The target was a putative quinol monooxygenase from an unclassified Sphingomonas.

Target sequence: MRAKAEPRRAIRMYAKELSWRCAASLVLRTRPRVQVNKGNEAMAKVALLIEMNAKPGKEAEVEAFLAKEASLVAGEPGTLTWHAAKIEGETGVYRVFDTFVDEAARDAHLNGPAGQEFFDKAGELFSESKMSRLQVVAHK

Starting nanobody, numbered sequentially along the chain: EVKLVESGGGLVQPGGSLRLSCAASGSSEILYIMGWYRQTPGKQRDLVADILGGRPRNYGDSVKGRFTISRDNTKNTVYLQMNSLKPEDTAVYYCYGITFGGTKYWGQGTQVTVSS

The predicted pose of the binder on its target:
Amino acid sequence: MRAKAEPRRAIRMYAKELSWRCAASLVLRTRPRVQVNKGNEAMAKVALLIEMNAKPGKEAEVEAFLAKEASLVAGEPGTLTWHAAKIEGETGVYRVFDTFVDEAARDAHLNGPAGQEFFDKAGELFSESKMSRLQVVAHK
Amino acid sequence: EVKLVESGGGLVQPGGSLRLSCAASGSSEILYIMGWYRQTPGKQRDLVADILGGRPRNYGDSVKGRFTISRDNTKNTVYLQMNSLKPEDTAVYYCYGITFGGTKYWGQGTQVTVSS
Repeated sequence: MRAKAEPRRAIRMYAKELSWRCAASLVLRTRPRVQVNKGNEAMAKVALLIEMNAKPGKEAEVEAFLAKEASLVAGEPGTLTWHAAKIEGETGVYRVFDTFVDEAARDAHLNGPAGQEFFDKAGELFSESKMSRLQVVAHK
Repeated sequence: EVKLVESGGGLVQPGGSLRLSCAASGSSEILYIMGWYRQTPGKQRDLVADILGGRPRNYGDSVKGRFTISRDNTKNTVYLQMNSLKPEDTAVYYCYGITFGGTKYWGQGTQVTVSS
């Protein structure tokens, strides 16, 4: 079912870190930053699972919001993967799973623009949301 | 079920400072608004300050400029820095939090006393 974790971590950081989205694109253009992680060292160490229920009738707006979240996260250098999905066969039930290089990167995500945008929109869009802080035990 | 626990209250002289803390535990539910109310005997609870995620939202008129609310989203903890304290700030201070579903949770309160 749902993974239980510390729900106290709110995902709110406002989009004032717009430079991170541009910086991710800019980093690729100005000077290649090769993360020299050979083989097994390129491992996500921590993750978040966010469980969200849309308010009735807000499903399209939630999905637009999640697309915007993806663009904000693209500017986060320590966020390795980010996926938002809906539960098949259920209306308005979403999961976001994201992985990070370390706890500092996860903290930066929670306190960055993606986190604040979530809080800015959450009262309008969601009837319930929960967060689990995870340690990664396997990846490929 | 979320449990809220306050700390940092006490006795302080006028002009002094205190920092209140409130930690949330017990559930994976997100408290998107957290904050502080205060109550003196014979009066209703008054909003002191609240915060939306990490962004301060409201301050009571009598505390604006003197009190600062902040929140560490990584620790699920809200803080109230109280500077330039006055005797009229004497009250029981209650932490509260609101879930996305509208449920409110209250702490047990911590006493702040400002007197010579």

All structures and binding outcomes here came from computer prediction, and none was measured.

## Mutant 1: F100K

The binder's Phe100, in CDR3, lay against target Phe118, Ala122, Glu128 and Ser129. With lysine there, predicted affinity fell sharply. No reliable binding mode emerged, probably because this partly hydrophobic patch accommodated a charge poorly. The starting design remained the parent, the best design so far and the basis for the next mutant.

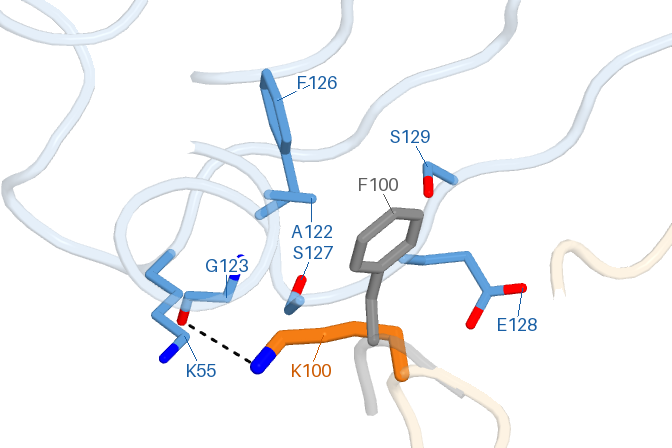
F100K near target Ala122, Phe126 and Glu128, with the old side chain gray, the new one orange and target residues blue. In every panel, a dashed line is a polar contact in that particular model; a bond that most other predictions lack is treated as absent in the text.

## Mutant 2: L52V

Leu52, in CDR2, hydrogen-bonded through its backbone to target Gln116. Predicted affinity was essentially unchanged, and the parent stayed. The pose shifted, but valine kept the bond and touched target Phe119, as might be expected when a bond needs no particular side chain.

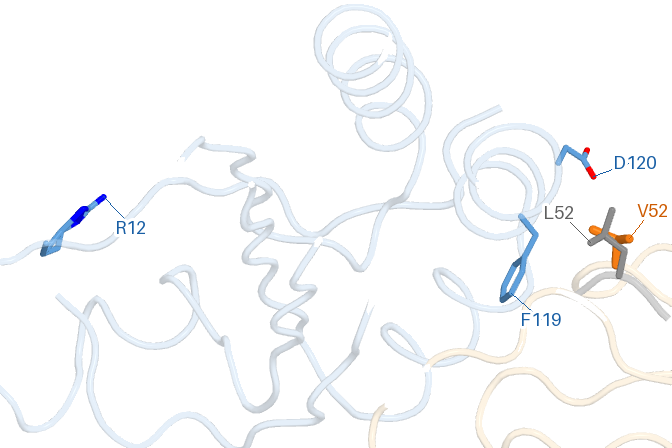
L52V beside target Phe119 and Asp120.

## Mutant 3: L31I+G54R

Leu31, in CDR1, only grazed target Phe119, as Gly54, in CDR2, did target Gln116. The modelled interaction got stronger, and this mutant became the parent. In a shifted pose, Ile31 remained peripheral, while Arg54 lay against target Asn111, hydrogen-bonded to its backbone and used its own backbone to bond to Gln116. These polar contacts were a plausible source of the gain, although neither change was tested alone.

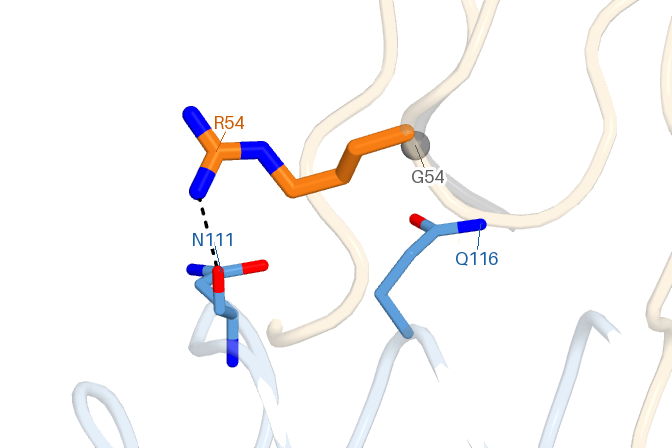
G54R beside target Asn111 and Gln116.

## Mutant 4: Y32F+G101Y

Tyr32, in CDR1, rested on target Phe119, Ala122 and Gly123, while Gly101, in CDR3, shared a backbone hydrogen bond with target Ser127. This mutant was expected to be a much weaker binder and was dropped. It could not be placed with confidence. A large ring replacing glycine may have crowded the interface, but the lost hydroxyl at 32 could also have mattered.

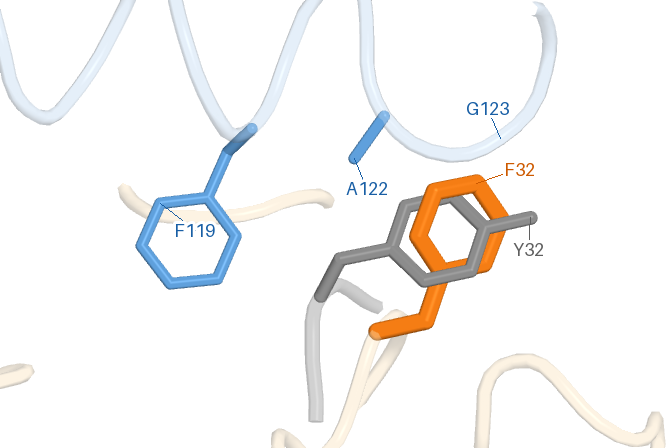
Y32F beside target Phe119, Ala122 and Gly123.

## Mutant 5: S28T+I31L

Ser28, in CDR1, bonded backbone to backbone with target Met131, and Ile31 brushed target Phe119. Predicted affinity held about level, so the parent was retained. Thr28 lacked the Met131 bond, and binder Ile30 lost its contacts with target Phe118 and Ser129. A new bond from binder Tyr32 to the backbone of target Gly123 may have compensated.

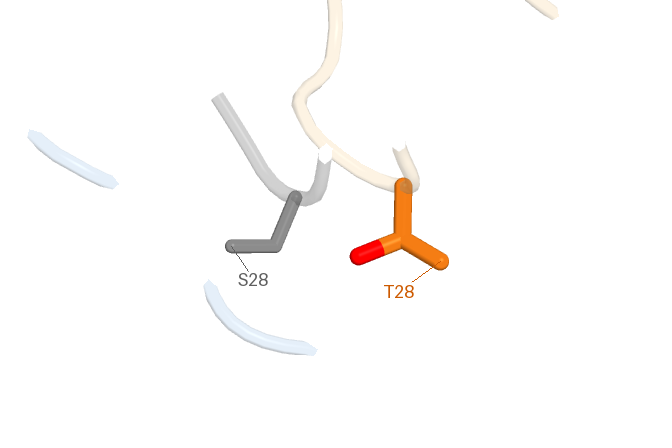
S28T, with the old binder laid onto the new pose and no target residue near enough to draw.

## Mutant 6: Y32H+G53P

Tyr32 contacted target Phe119, Ala122 and Gly123, whereas Gly53, in CDR2, only skimmed target Gln116 and Phe119. The pair was predicted to destabilize the complex severely and was discarded. No dependable pose was found. Proline may have distorted CDR2, or histidine may have suited the nonpolar surface poorly.

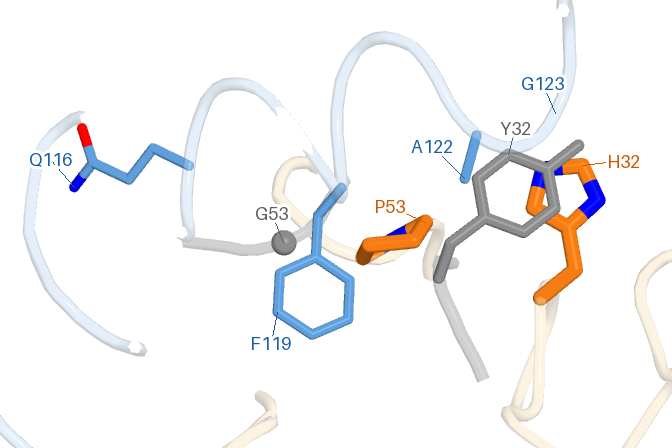
Y32H+G53P near target Gln116, Phe119, Ala122 and Gly123.

## Mutant 7: S28E+R54H

Ser28 made its backbone bond to target Met131, and Arg54 engaged target Asn111 and Gln116. Predicted affinity was lower, and the parent stood. His54 preserved the arginine's contacts, but Glu28 lost the Met131 bond, and binder Ile30 lost its backbone bond to target Ser129. This suggested that CDR1 had loosened from the target strand.

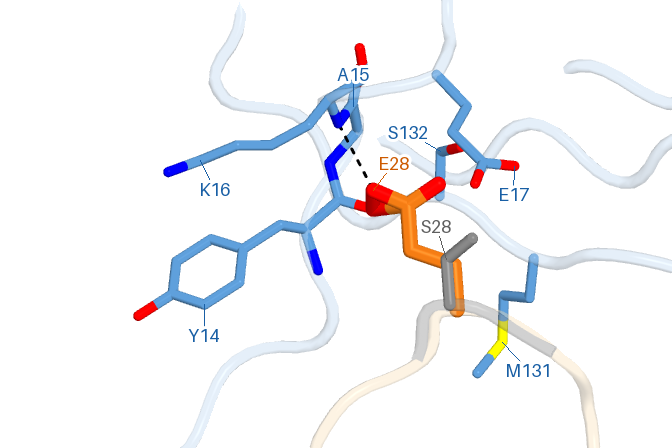
S28E near target Lys16, Met131 and Ser132, with the old binder laid onto the new pose.

## Mutant 8: R54T+G101A

Arg54 bonded to target Asn111 and Gln116, and Gly101 to the backbone of target Ser127. The modelled interaction got much weaker, so neither change was kept. Thr54 still bonded to Gln116 but no longer reached Asn111, and Ala101 lost the Ser127 bond. Either the shorter side chain at 54 or the added methyl at 101 could have been responsible.

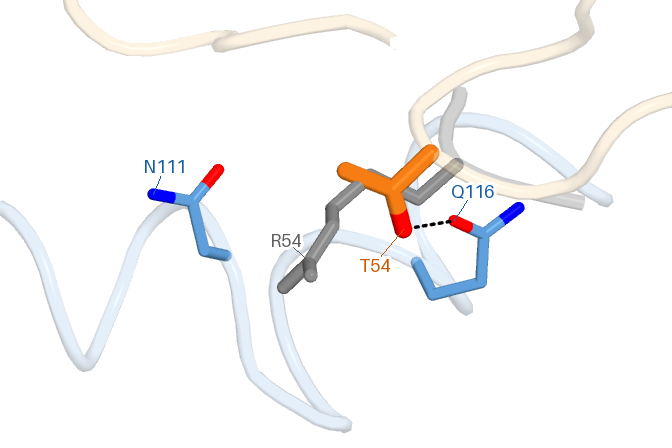
R54T beside target Asn111 and Gln116.

## Mutant 9: F100R+G101A

Phe100 sat among target Phe118, Phe119, Ala122, Phe126, Glu128 and Ser129, next to the bond between binder Gly101 and target Ser127. Predicted affinity fell steeply, and the mutant was set aside. Arg100 left Phe118 and Phe119 for target Gly123, Phe126 and Ser127, while Ala101 again lost its bond. The patch apparently disfavored a positive charge, as with lysine, though alanine may have shared the blame.

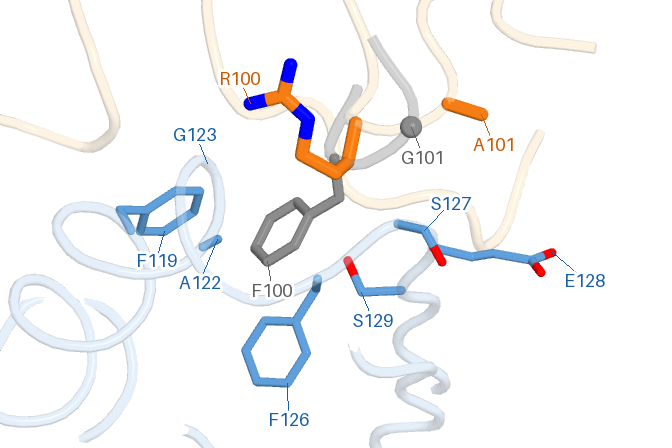
F100R+G101A near target Phe119, Ala122, Phe126 and Ser127.

## Mutant 10: R55D

Arg55, in CDR2, leaned on target Gln116 and formed a salt bridge with target Asp120. Aspartate was expected to make a far weaker binder and was not adopted. It hydrogen-bonded to Gln116 but put a negative charge beside Asp120. Turning attraction into repulsion most likely explained the loss.

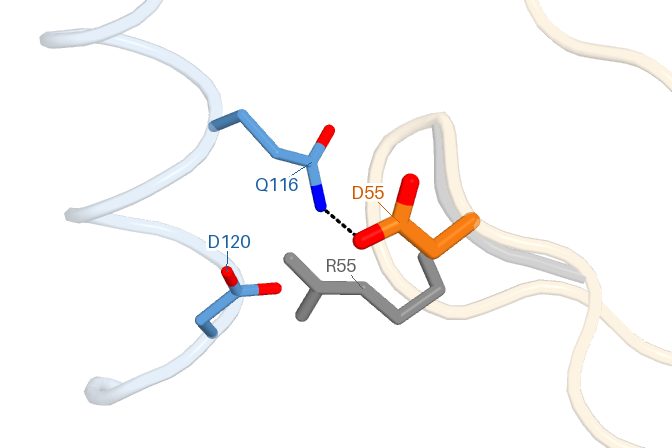
R55D beside target Gln116 and Asp120, with the old binder laid onto the new pose.

## Mutant 11: Y32A

The ring of Tyr32 covered target Phe119, Ala122 and Gly123. With alanine, predicted affinity rose, making this the new parent. Ala32 scarcely reached Phe119, but binder Arg71 now met that residue and binder Phe100 met Gly123. Other contacts disappeared, so the gain had no clear explanation. Perhaps removing the ring let its neighbors settle more comfortably.

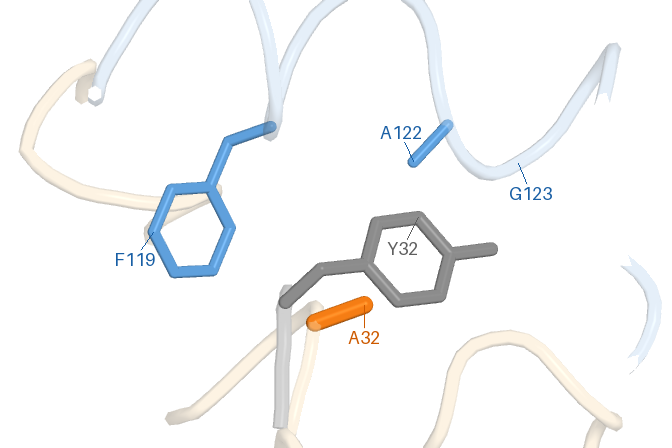
Y32A beside target Phe119, Ala122 and Gly123.

## Mutant 12: L52W+F100Y

Leu52 bonded to target Gln116 and touched target Phe119, while Phe100 contacted target Phe118, Phe119, Ala122 and Gly123. Predicted affinity was far lower, and the parent was kept. The model gave no trustworthy arrangement. Both changes added bulk around Phe119, so crowding was plausible, as was a poorly accommodated tyrosine hydroxyl.

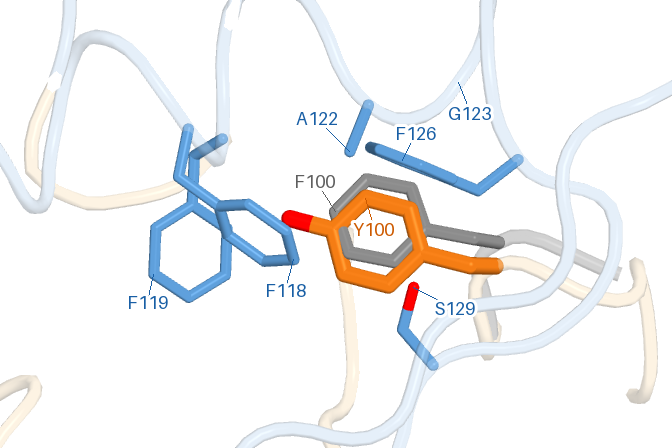
F100Y near target Phe118, Phe119 and Ala122, with the mutant laid onto the parent's pose.

## Mutant 13: E29H

Glu29, in CDR1, made only glancing contact with target Ser129 and Lys130. The modelled interaction stayed about as strong, and the change was not carried forward. His29 hydrogen-bonded to target Glu128 and lay against it and Lys130. Such contacts may have added little because water competes well for charged surface residues.

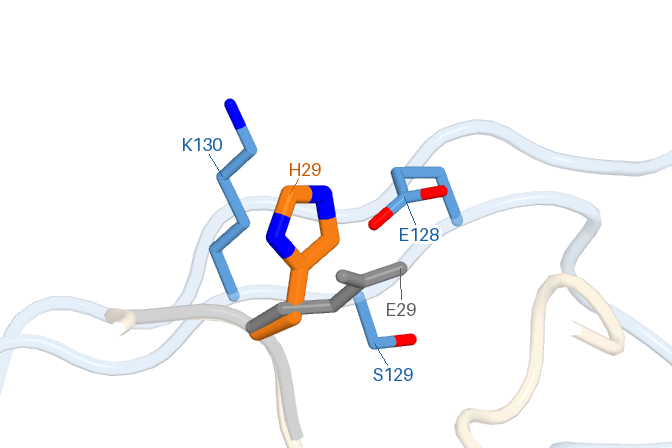
E29H beside target Glu128, Ser129 and Lys130.

## Mutant 14: S28R+F100V

Ser28 shared a backbone bond with target Met131, and Phe100 rested on target Phe118, Phe119, Ala122 and Gly123. Together the changes were predicted to stabilize the complex greatly, and this mutant became the parent. Arg28 kept the Met131 bond and added a salt bridge to target Glu51 and a hydrogen bond to target Ser132, despite lying against the like-charged target Lys130. Val100 fitted against Phe118, Ala122, Phe126, Glu128 and Ser129 on the target. Charge pairing and a more compact hydrophobic fit could each have helped, but their contributions were not separated.

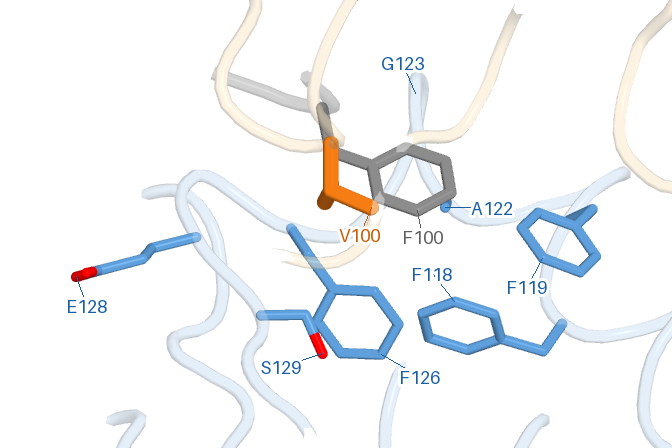
F100V among target Phe118, Ala122, Phe126, Glu128 and Ser129.

## Mutant 15: E29Y

Glu29 again lay at the fringe of target Ser129 and Lys130. Predicted affinity hardly moved, leaving the parent in place. Tyr29 rested against target Glu128 and Lys130, but as with histidine, extra contact here seemed to count for little.

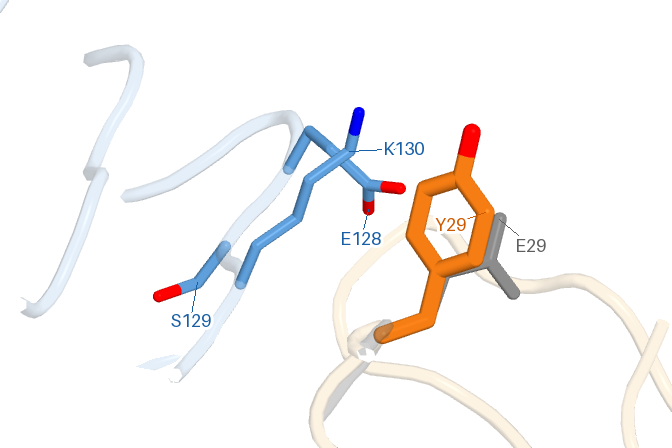
E29Y beside target Glu128, Ser129 and Lys130.

## Mutant 16: L52M+G101L

Leu52 contacted target Gln116 and Phe119, while Gly101 by now only brushed target Ser127 and Glu128. The modelled interaction became far weaker, and the mutant was rejected. Met52 reproduced the leucine's contacts. Leu101 pressed on Ser127, and binder Val100 lost target Phe118, Phe126 and Glu128, suggesting that bulk at 101 had dislodged its neighbor.

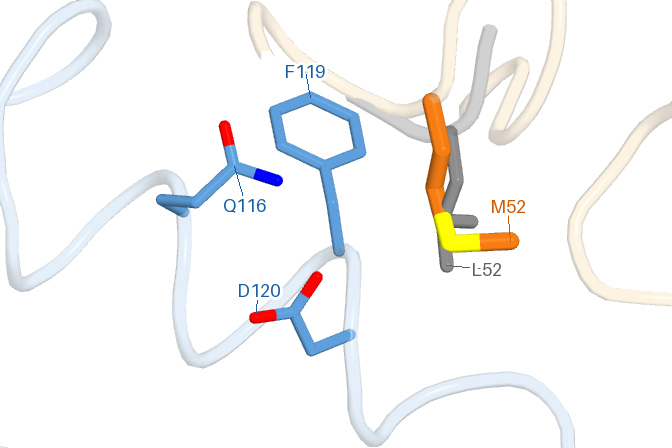
L52M beside target Gln116, Phe119 and Asp120.

## Mutant 17: R55W

Arg55 still lay along target Gln116 and paired with target Asp120. Tryptophan lowered predicted affinity drastically and was not kept. No credible pose remained. A bulky, neutral ring could not form the salt bridge, which, as with aspartate, was a likely cause.

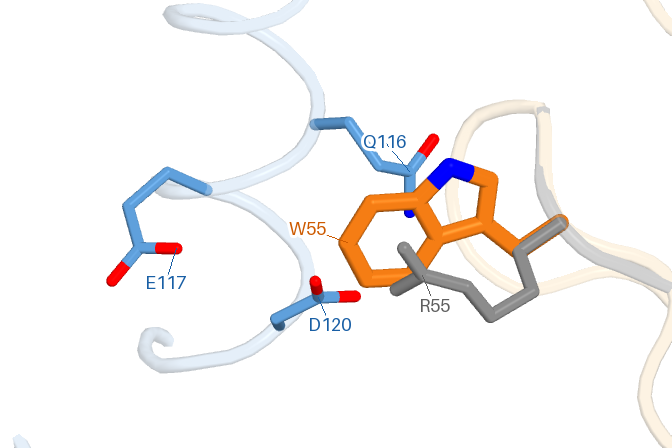
R55W near target Gln116, Glu117 and Asp120, with the mutant laid onto the parent's pose.

## What the predictions favored

The best design was mutant 14, carrying S28R+L31I+Y32A+G54R+F100V. Its interface was confidently modelled, and it was expected to be a much stronger binder than the starting nanobody.

Final sequence: EVKLVESGGGLVQPGGSLRLSCAASGSREIIAIMGWYRQTPGKQRDLVADILGRRPRNYGDSVKGRFTISRDNTKNTVYLQMNSLKPEDTAVYYCYGITVGGTKYWGQGTQVTVSS

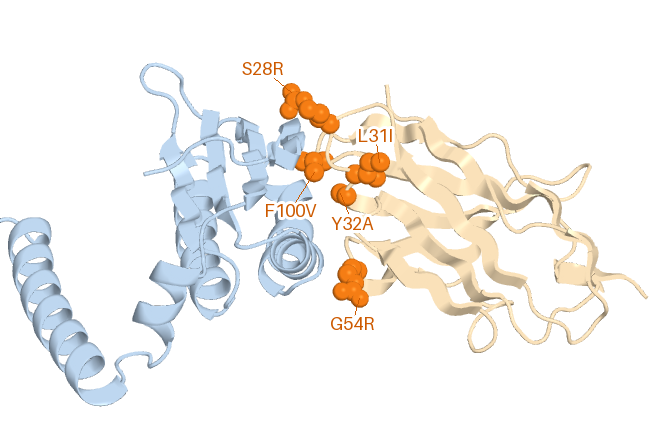
The final complex, with the target pale blue, the binder pale orange and side chains that differ from the start as orange spheres.

The predictions favored hydrophobic side chains against the target's Phe118 region, supplied by binder Ile30 and Val100, with Leu52 on neighboring Phe119. Binder positions 28 and 30 also bonded backbone to backbone with the target strand at Met131 and Ser129. Around this core, the favored design paired Arg55 with target Asp120 and Arg28 with target Glu51, and placed a polar side chain at 54 long enough to reach target Asn111. The unchanged framework residues Asp72, Asn73 and Thr74 added hydrogen bonds to target Leu110, Asn111 and Arg133.

Alanine was preferred to tyrosine at binder position 32, while position 29 was tolerant. The predictions argued most directly against a positive charge at 100 and against replacing Arg55 with an acidic or bulky aromatic residue. They also favored keeping Gly101, since every mutant that replaced it had far lower predicted affinity, although each carried a second change.